Designing a minibinder against a Lar family protein

The target is a restriction alleviation protein of the Lar family from Microvirga aerilata.

Target sequence: MPDPKPCPVCGGTQFSVGFEETERGVAAFLICDACDEIDETHGPLGQPCGTDADAESEAVLAWNRFIEKHTG

Starting minibinder: MKGLSEREKLMATLRFIMKKIKETKGLSSEEAVDYIINSLSEEDKELMDFHVENHDKLSALMSNEFSLEVSEMAAEKWKKIRAAQ

Folding the sequences together gives this model.
């Protein structure tokens, strides 16, 4: 599993993982621990998966793809 | 935002925009954007300028579809208002 890119807002490298149940499985998202003081902030949802571990991996991929696409 | 690092400015801007979006609970996207634009104090305008300049970075933490849409639309509208001044 690749490492999450640093948060483009605060530069932080400490993340937590959140999970959301969907009709297609569990979707996860990264939470920047430093930015978590601001309500309702977290990274994009990853693809729904059958396990939390797979969902977490998808959340890291979704985070990295978003940052690479939008910030270069 | 004198004396702040870029990251401190980004955090202040994120805090500002997310607070404004929270105040728009129950509104349509168009109503929310109008609320945000029409409720800016003079101090808020500097934060909106920074939001326009840095929306790409700030959007990484705007997870829900409504927040992202409103944030983007507000940035676009503010950019147009500034260009006309």
């Amino acid at each position: 599993m690749p490492d999450p890119k640093p948060c483009p807002v605060c530069g932080g490298t400490q993340f937590s993982v959140g999970f959301e149940e969907t009709e297609r499985g569990v979707a996860a998202f990264l939470i920047c621990d430093a930015c978590d003081e601001i309500d309702e902030t977290h990274g994009p949802l990853g693809q729904p998966c059958g396990t939390d571990a797979d969902a977490e991996s998808e959340a890291v991929l979704a985070w990295n793809r978003f940052i690479e696409k939008h910030t270069g | 935002m004198k004396g702040l690092s870029e990251r401190e400015k980004l955090m202040a801007t994120l805090r500002f925009i997310m607070k404004k979006i929270k105040e728009t609970k129950g509104l349509s996207s168009e109503e929310a954007v109008d609320y945000i634009i029409n409720s800016l104090s003079e101090e808020d305008k500097e934060l909106m300028d920074f939001h326009v300049e840095n929306h790409d970075k700030l959007s990484a933490l705007m997870s829900n579809e409504f927040s992202l849409e409103v944030s983007e639309m507000a940035a676009e509208k503010w950019k147009k208002i500034r260009a006309a001044q």

All structures here are computed, and every binding outcome is a prediction drawn from them rather than a measurement.

1. What is the expected effect of S59A on binding? It is likely comparable to the starting design, which remains the working design. In the binder's third helix, Ser59 rests against target Phe66, and alanine does the same, suggesting that the hydroxyl adds little.

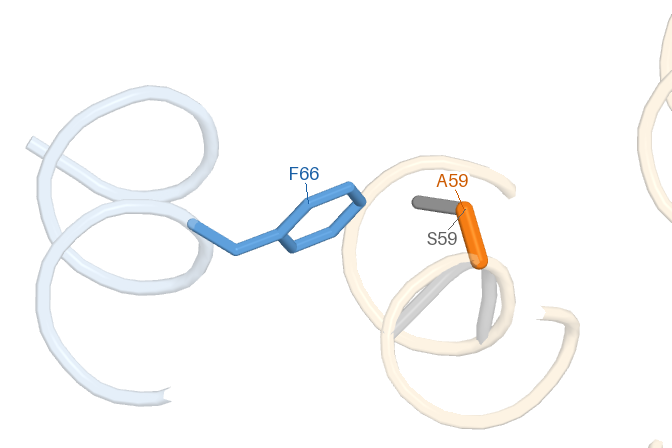
S59A beside target Phe66, with the old side chain gray, the new one orange and the target blue. Dashes in these pictures mark polar contacts in a single prediction; the text counts only contacts that most of the models share.

2. Does L10M weaken the interaction? No, it is predicted to tighten, and this mutant becomes the working design. Both side chains pack on target Val9 from the binder's first helix. Binder Met11 leaves Val9, while binder Leu58, Ala60 and Leu61 gain contacts with target Val9, Trp63 and Thr41, respectively. Flexible methionine may let both helices settle more closely.

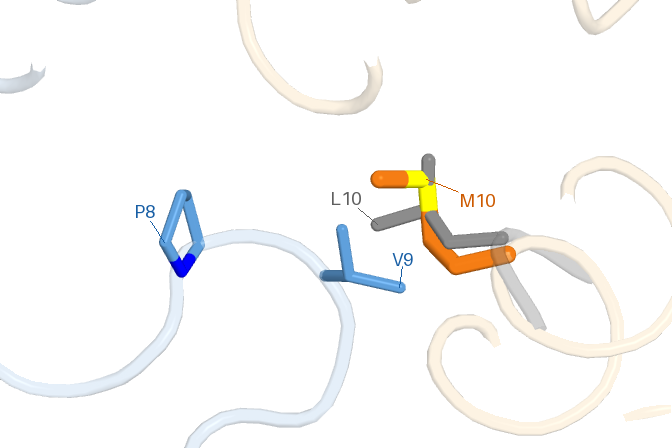
L10M with target Pro8 and Val9.

3. Does the L61T mutant gain or lose affinity? It loses a great deal of predicted affinity and is set aside. Binder Leu61, in the third helix, nestles among target Val9, Cys35, Thr41, His42 and Trp63. Threonine keeps the backbone hydrogen bond to His42 but gives up all that packing, probably because it is too short and polar for this largely hydrophobic pocket.

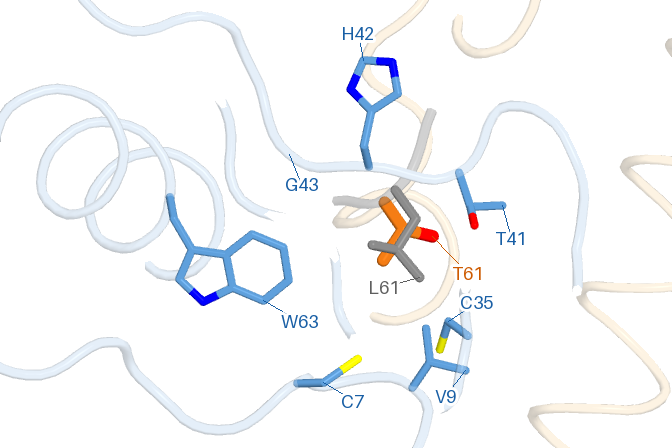
L61T among target Val9, Cys35, Thr41, His42 and Trp63.

4. Would you expect L58Q/S59T to help the binder engage the target? No, the models suggest it greatly hinders engagement, so both mutations are dropped. Binder Leu58 covers target Val9, whereas polar glutamine finds no stable partner. Thr59 only grazes target Phe66, on which serine packed. Lost hydrophobic cover is a plausible cause, though the two effects cannot be separated.

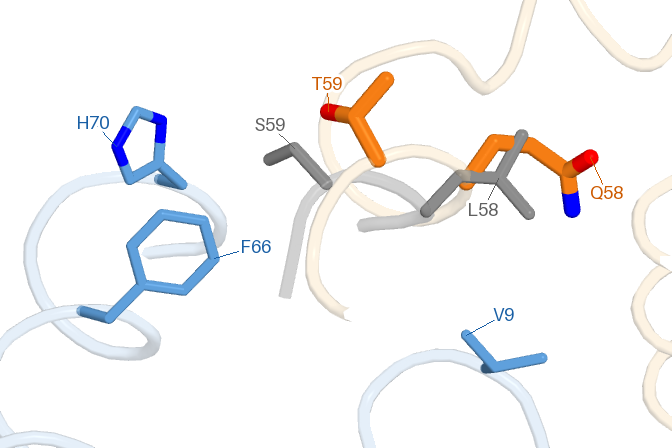
L58Q/S59T with target Val9, Phe66 and His70.

5. True or false: D56N/L61Y makes a weaker binder? True, it is predicted to be much weaker, and the working design stands. Binder Asp56 packs on target His70, while asparagine merely brushes His70 and Thr71. Tyr61 retains leucine's packing partners and adds target Cys7, but loses the backbone hydrogen bond to His42. The large ring may displace the backbone, although D56N could also contribute.

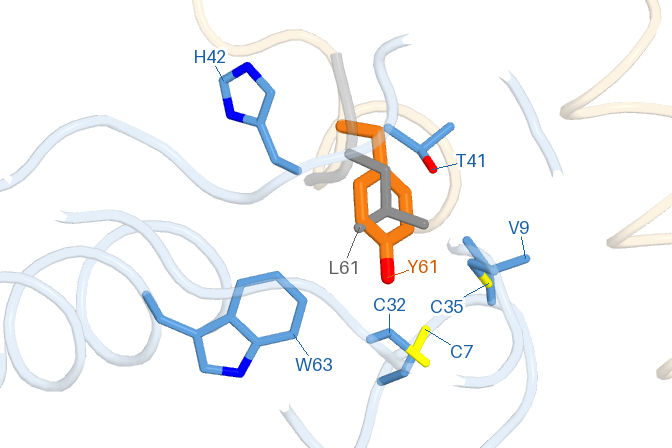
L61Y with target Cys7, Val9, Cys35, Thr41, His42 and Trp63.

6. How is D56Y/A60V expected to compare with the working design? Binding likely improves, and both mutations are carried forward. Binder Tyr56 keeps aspartate's contact with target His70 and reaches Thr71. Val60 keeps alanine's contacts with target Pro8, Trp63 and Phe66 and adds Ile67. Broader nonpolar coverage of this target helix may outweigh the backbone hydrogen bonds lost by binder Ser63, but neither mutation can be credited alone.

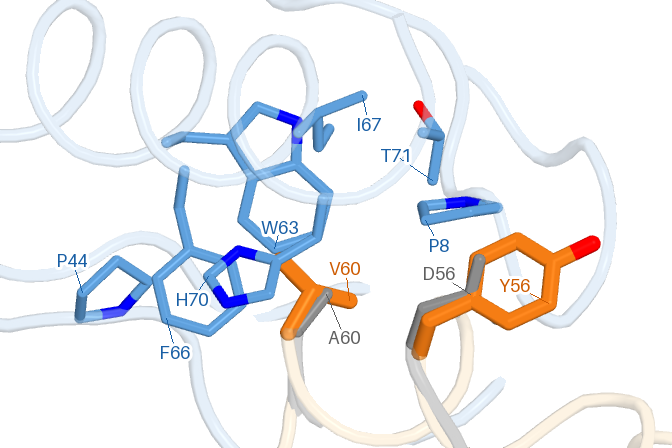
D56Y/A60V with target Pro8, Trp63, Phe66, Ile67, His70 and Thr71.

7. Does L14V weaken the interaction? Yes, sharply in the prediction, so leucine stays. Binder Leu14, in the first helix, packs on target Ile38. Valine touches both Ile38 and Val9, while binder Leu61 loses its packing on target His42. These contacts hardly explain so large a drop; valine's shorter reach and poorer fit to helices may matter.

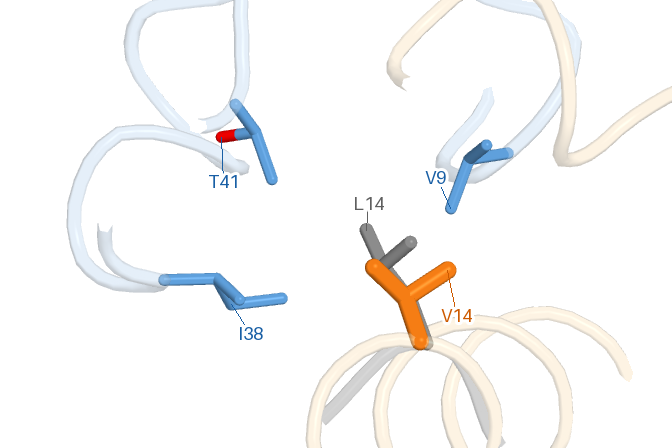
L14V with target Val9, Ile38 and Thr41.

8. Does M11Q gain or lose affinity? Neither; predicted affinity is about the same, and methionine is kept. Binder Met11 lies against target Cys35 and Glu37. Glutamine packs on Cys10 and Cys35 and hydrogen-bonds to the backbone of target Ala34. The new polar bond may compensate for a less hydrophobic side chain.

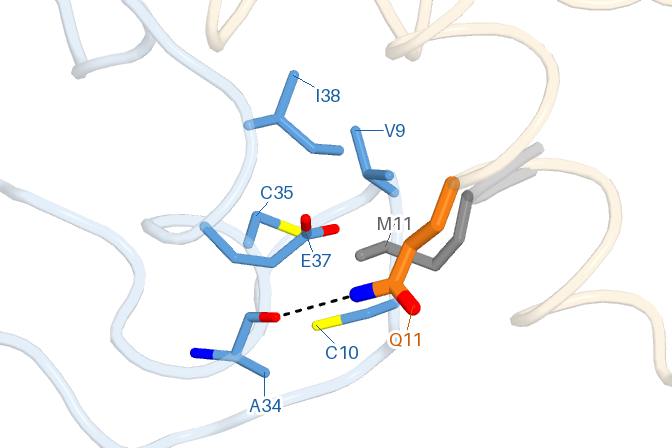
M11Q with target Cys10, Ala34, Cys35 and Glu37.

9. Would you expect M62K to help engagement? No, it should hinder it according to the models, and it is not adopted. In the loop after the binder's third helix, methionine and lysine alike only skim target His42. Binder Tyr56 and Val60 lose their contacts with target Thr71 and Ile67, respectively, hinting at an indirect effect on how the helix sits.

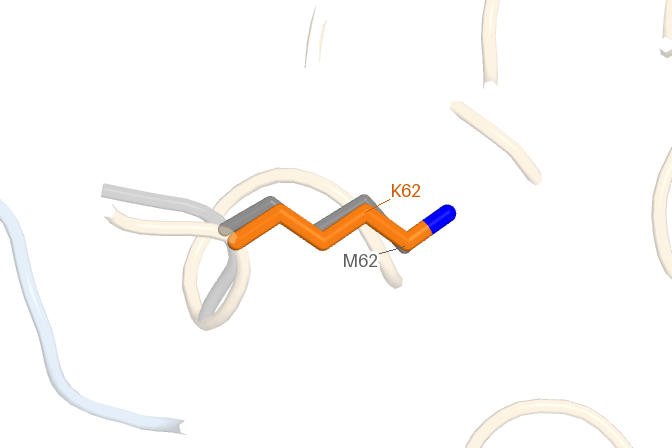
M62K, with no target residue near enough to be drawn.

10. True or false: M10L/V60P weakens binding? True, predicted binding falls steeply, and neither mutation is kept. Binder Leu10 still touches target Val9, and Pro60 retains all of valine's partners, but binder Lys57, Leu58 and Leu61 lose contacts with target Pro8, Val9 and Thr41, respectively. This mutant undoes a favorable mutation, and proline, lacking a backbone amide hydrogen, may also distort the third helix.

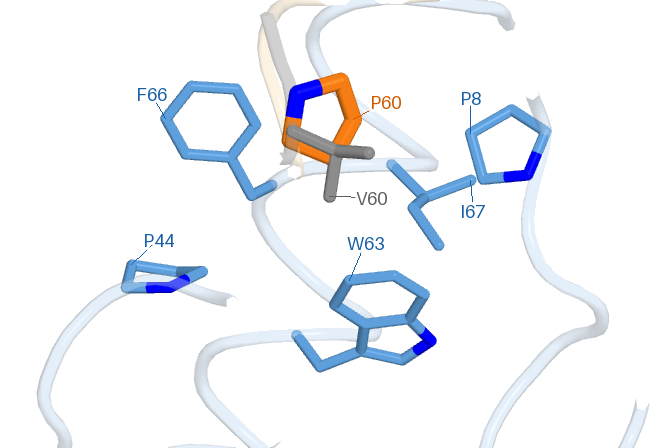
V60P with target Pro8, Trp63, Phe66 and Ile67.

11. What binding outcome is expected for S59P? It is likely to be severely impaired, so serine remains. Proline packs on target Phe66 just as serine does, while binder Leu61 loses touch with target Thr41. Since alanine is tolerated here, the likelier problem is proline straining the helix, rather than the missing hydroxyl.

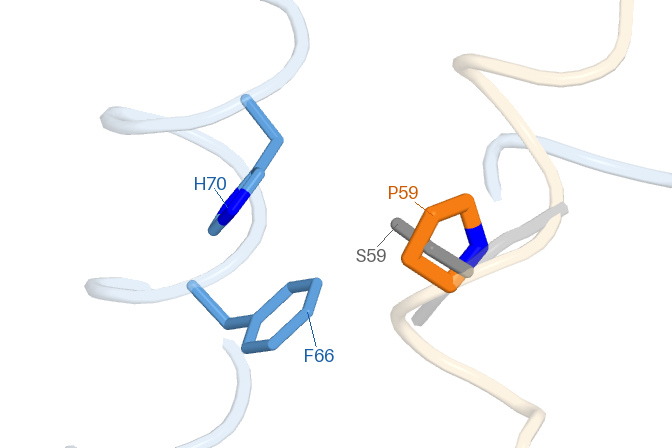
S59P with target Phe66 and His70.

12. Does S59G weaken the interaction? No, the modelled interaction is essentially unaffected, and the working design is unchanged. Glycine has only slight contact with target Phe66, so the packing of binder Ser59 there appears to contribute little.

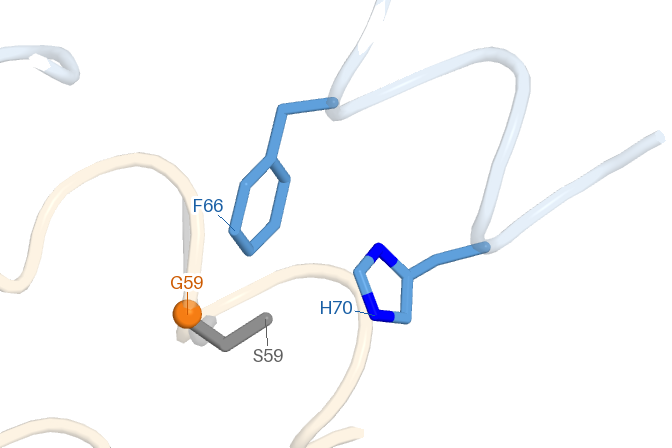
S59G with target Phe66 and His70.

13. Does the M11R/R15E mutant gain or lose affinity? Its predicted affinity drops heavily, and it is discarded. Binder Arg11 trades methionine's packing for a hydrogen bond to the target Ala34 backbone and a salt bridge with target Glu37. Binder Glu15 still touches target Ile38 but loses arginine's salt bridge with Glu37. A negative charge beside this acidic loop is probably unfavorable, though lost packing at position 11 may share the blame.

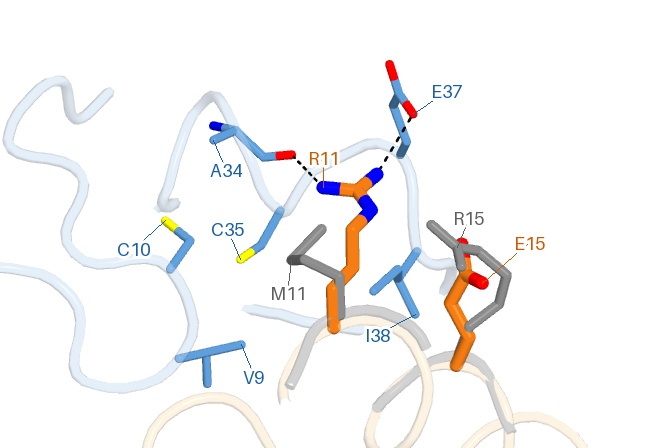
M11R/R15E with target Ala34, Cys35, Glu37 and Ile38.

14. Would you expect M10Y to help engagement? No, it is predicted to hinder it, so methionine stays. Binder Tyr10 packs on target Val9 as methionine does, and the contacts offer no explanation. With leucine also ranking below methionine, this spot may suit a flexible, unbranched chain.

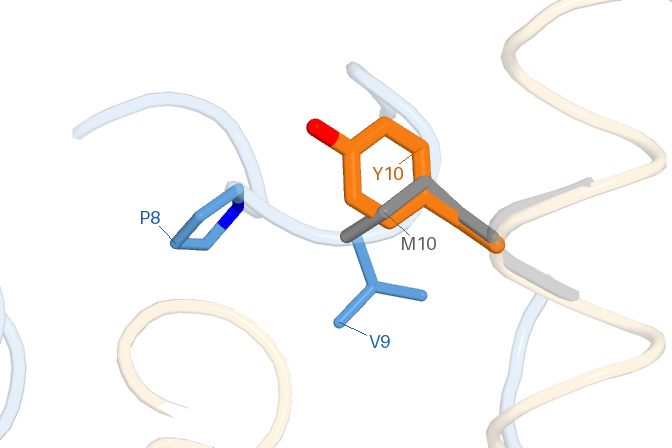
M10Y with target Pro8 and Val9.

15. True or false: S59F makes a weaker binder? True, it is computed to be weaker and is not retained. Phenylalanine keeps serine's contact with target Phe66 and adds His70, and binder Leu68 now reaches Phe66 too. Extra contact need not mean a better fit: the ring may crowd a place where serine, alanine and glycine are accommodated.

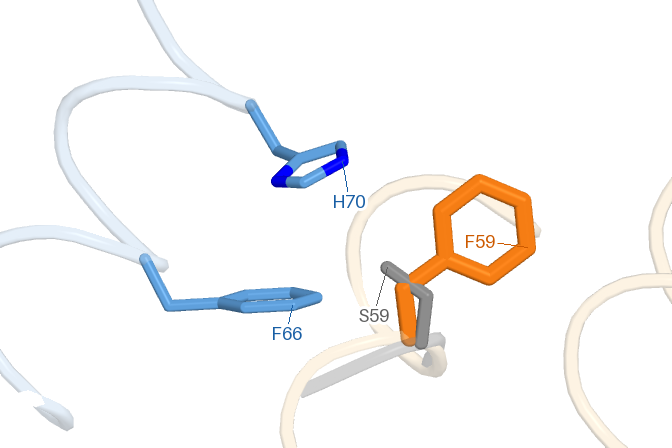
S59F with target Phe66 and His70.

16. How is S63G expected to affect binding? It likely improves it, and this mutant becomes the working design. Binder Ser63, in the loop, packs on and hydrogen-bonds to target His42. After the mutation, binder Gly63 and Met62 both form backbone hydrogen bonds with the His42 backbone. Binder Leu61 exchanges packing on His42 for target Cys7, and binder Leu14 reaches target Cys35. Glycine's flexibility probably lets the two backbones align.

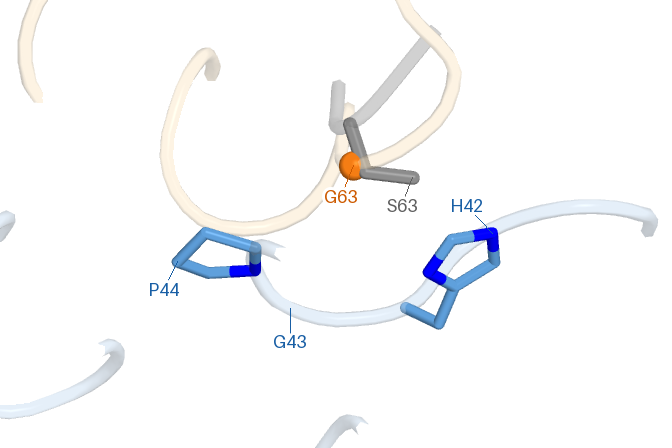
S63G with target His42, Gly43 and Pro44.

The best design overall carries L10M/D56Y/A60V/S63G. It is predicted to bind far better than the starting design, with a confidently modelled interface.

Final sequence: MKGLSEREKMMATLRFIMKKIKETKGLSSEEAVDYIINSLSEEDKELMDFHVENHYKLSVLMGNEFSLEVSEMAAEKWKKIRAAQ

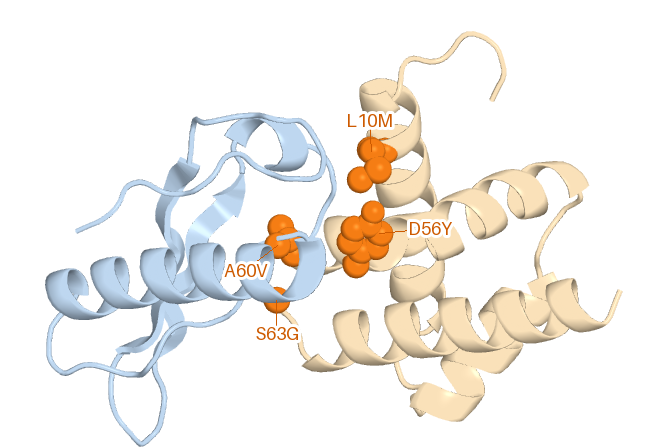
The whole final complex, with the target pale blue, the binder pale orange and the side chains that differ from the start as orange spheres.

The predictions favor a binder that covers the target's hydrophobic surface with well-fitted side chains. Leu61 fills the pocket around target Val9, Cys35 and Trp63, Leu14 meets target Ile38, and Met10 and Leu58 cover target Val9. Tyr56 and Val60, favored as a pair, extend coverage along the target helix. In the loop, the models prefer methionine to lysine at binder position 62, and glycine at 63 for backbone pairing with target His42.

Binder Arg15 and Lys22 complement target Glu37 and Asp39, with Met18 packing nearby, although the latter two binder positions are not varied. Binder position 11 accepts methionine or glutamine, and position 59 accepts serine, alanine or glycine. The predictions argue against shortening Leu14 or Leu61, aromatic rings at 10 or 59, and proline in the third helix. Less certainly, because these mutations come in pairs, they also disfavor glutamate at 15, glutamine at 58 and tyrosine at 61.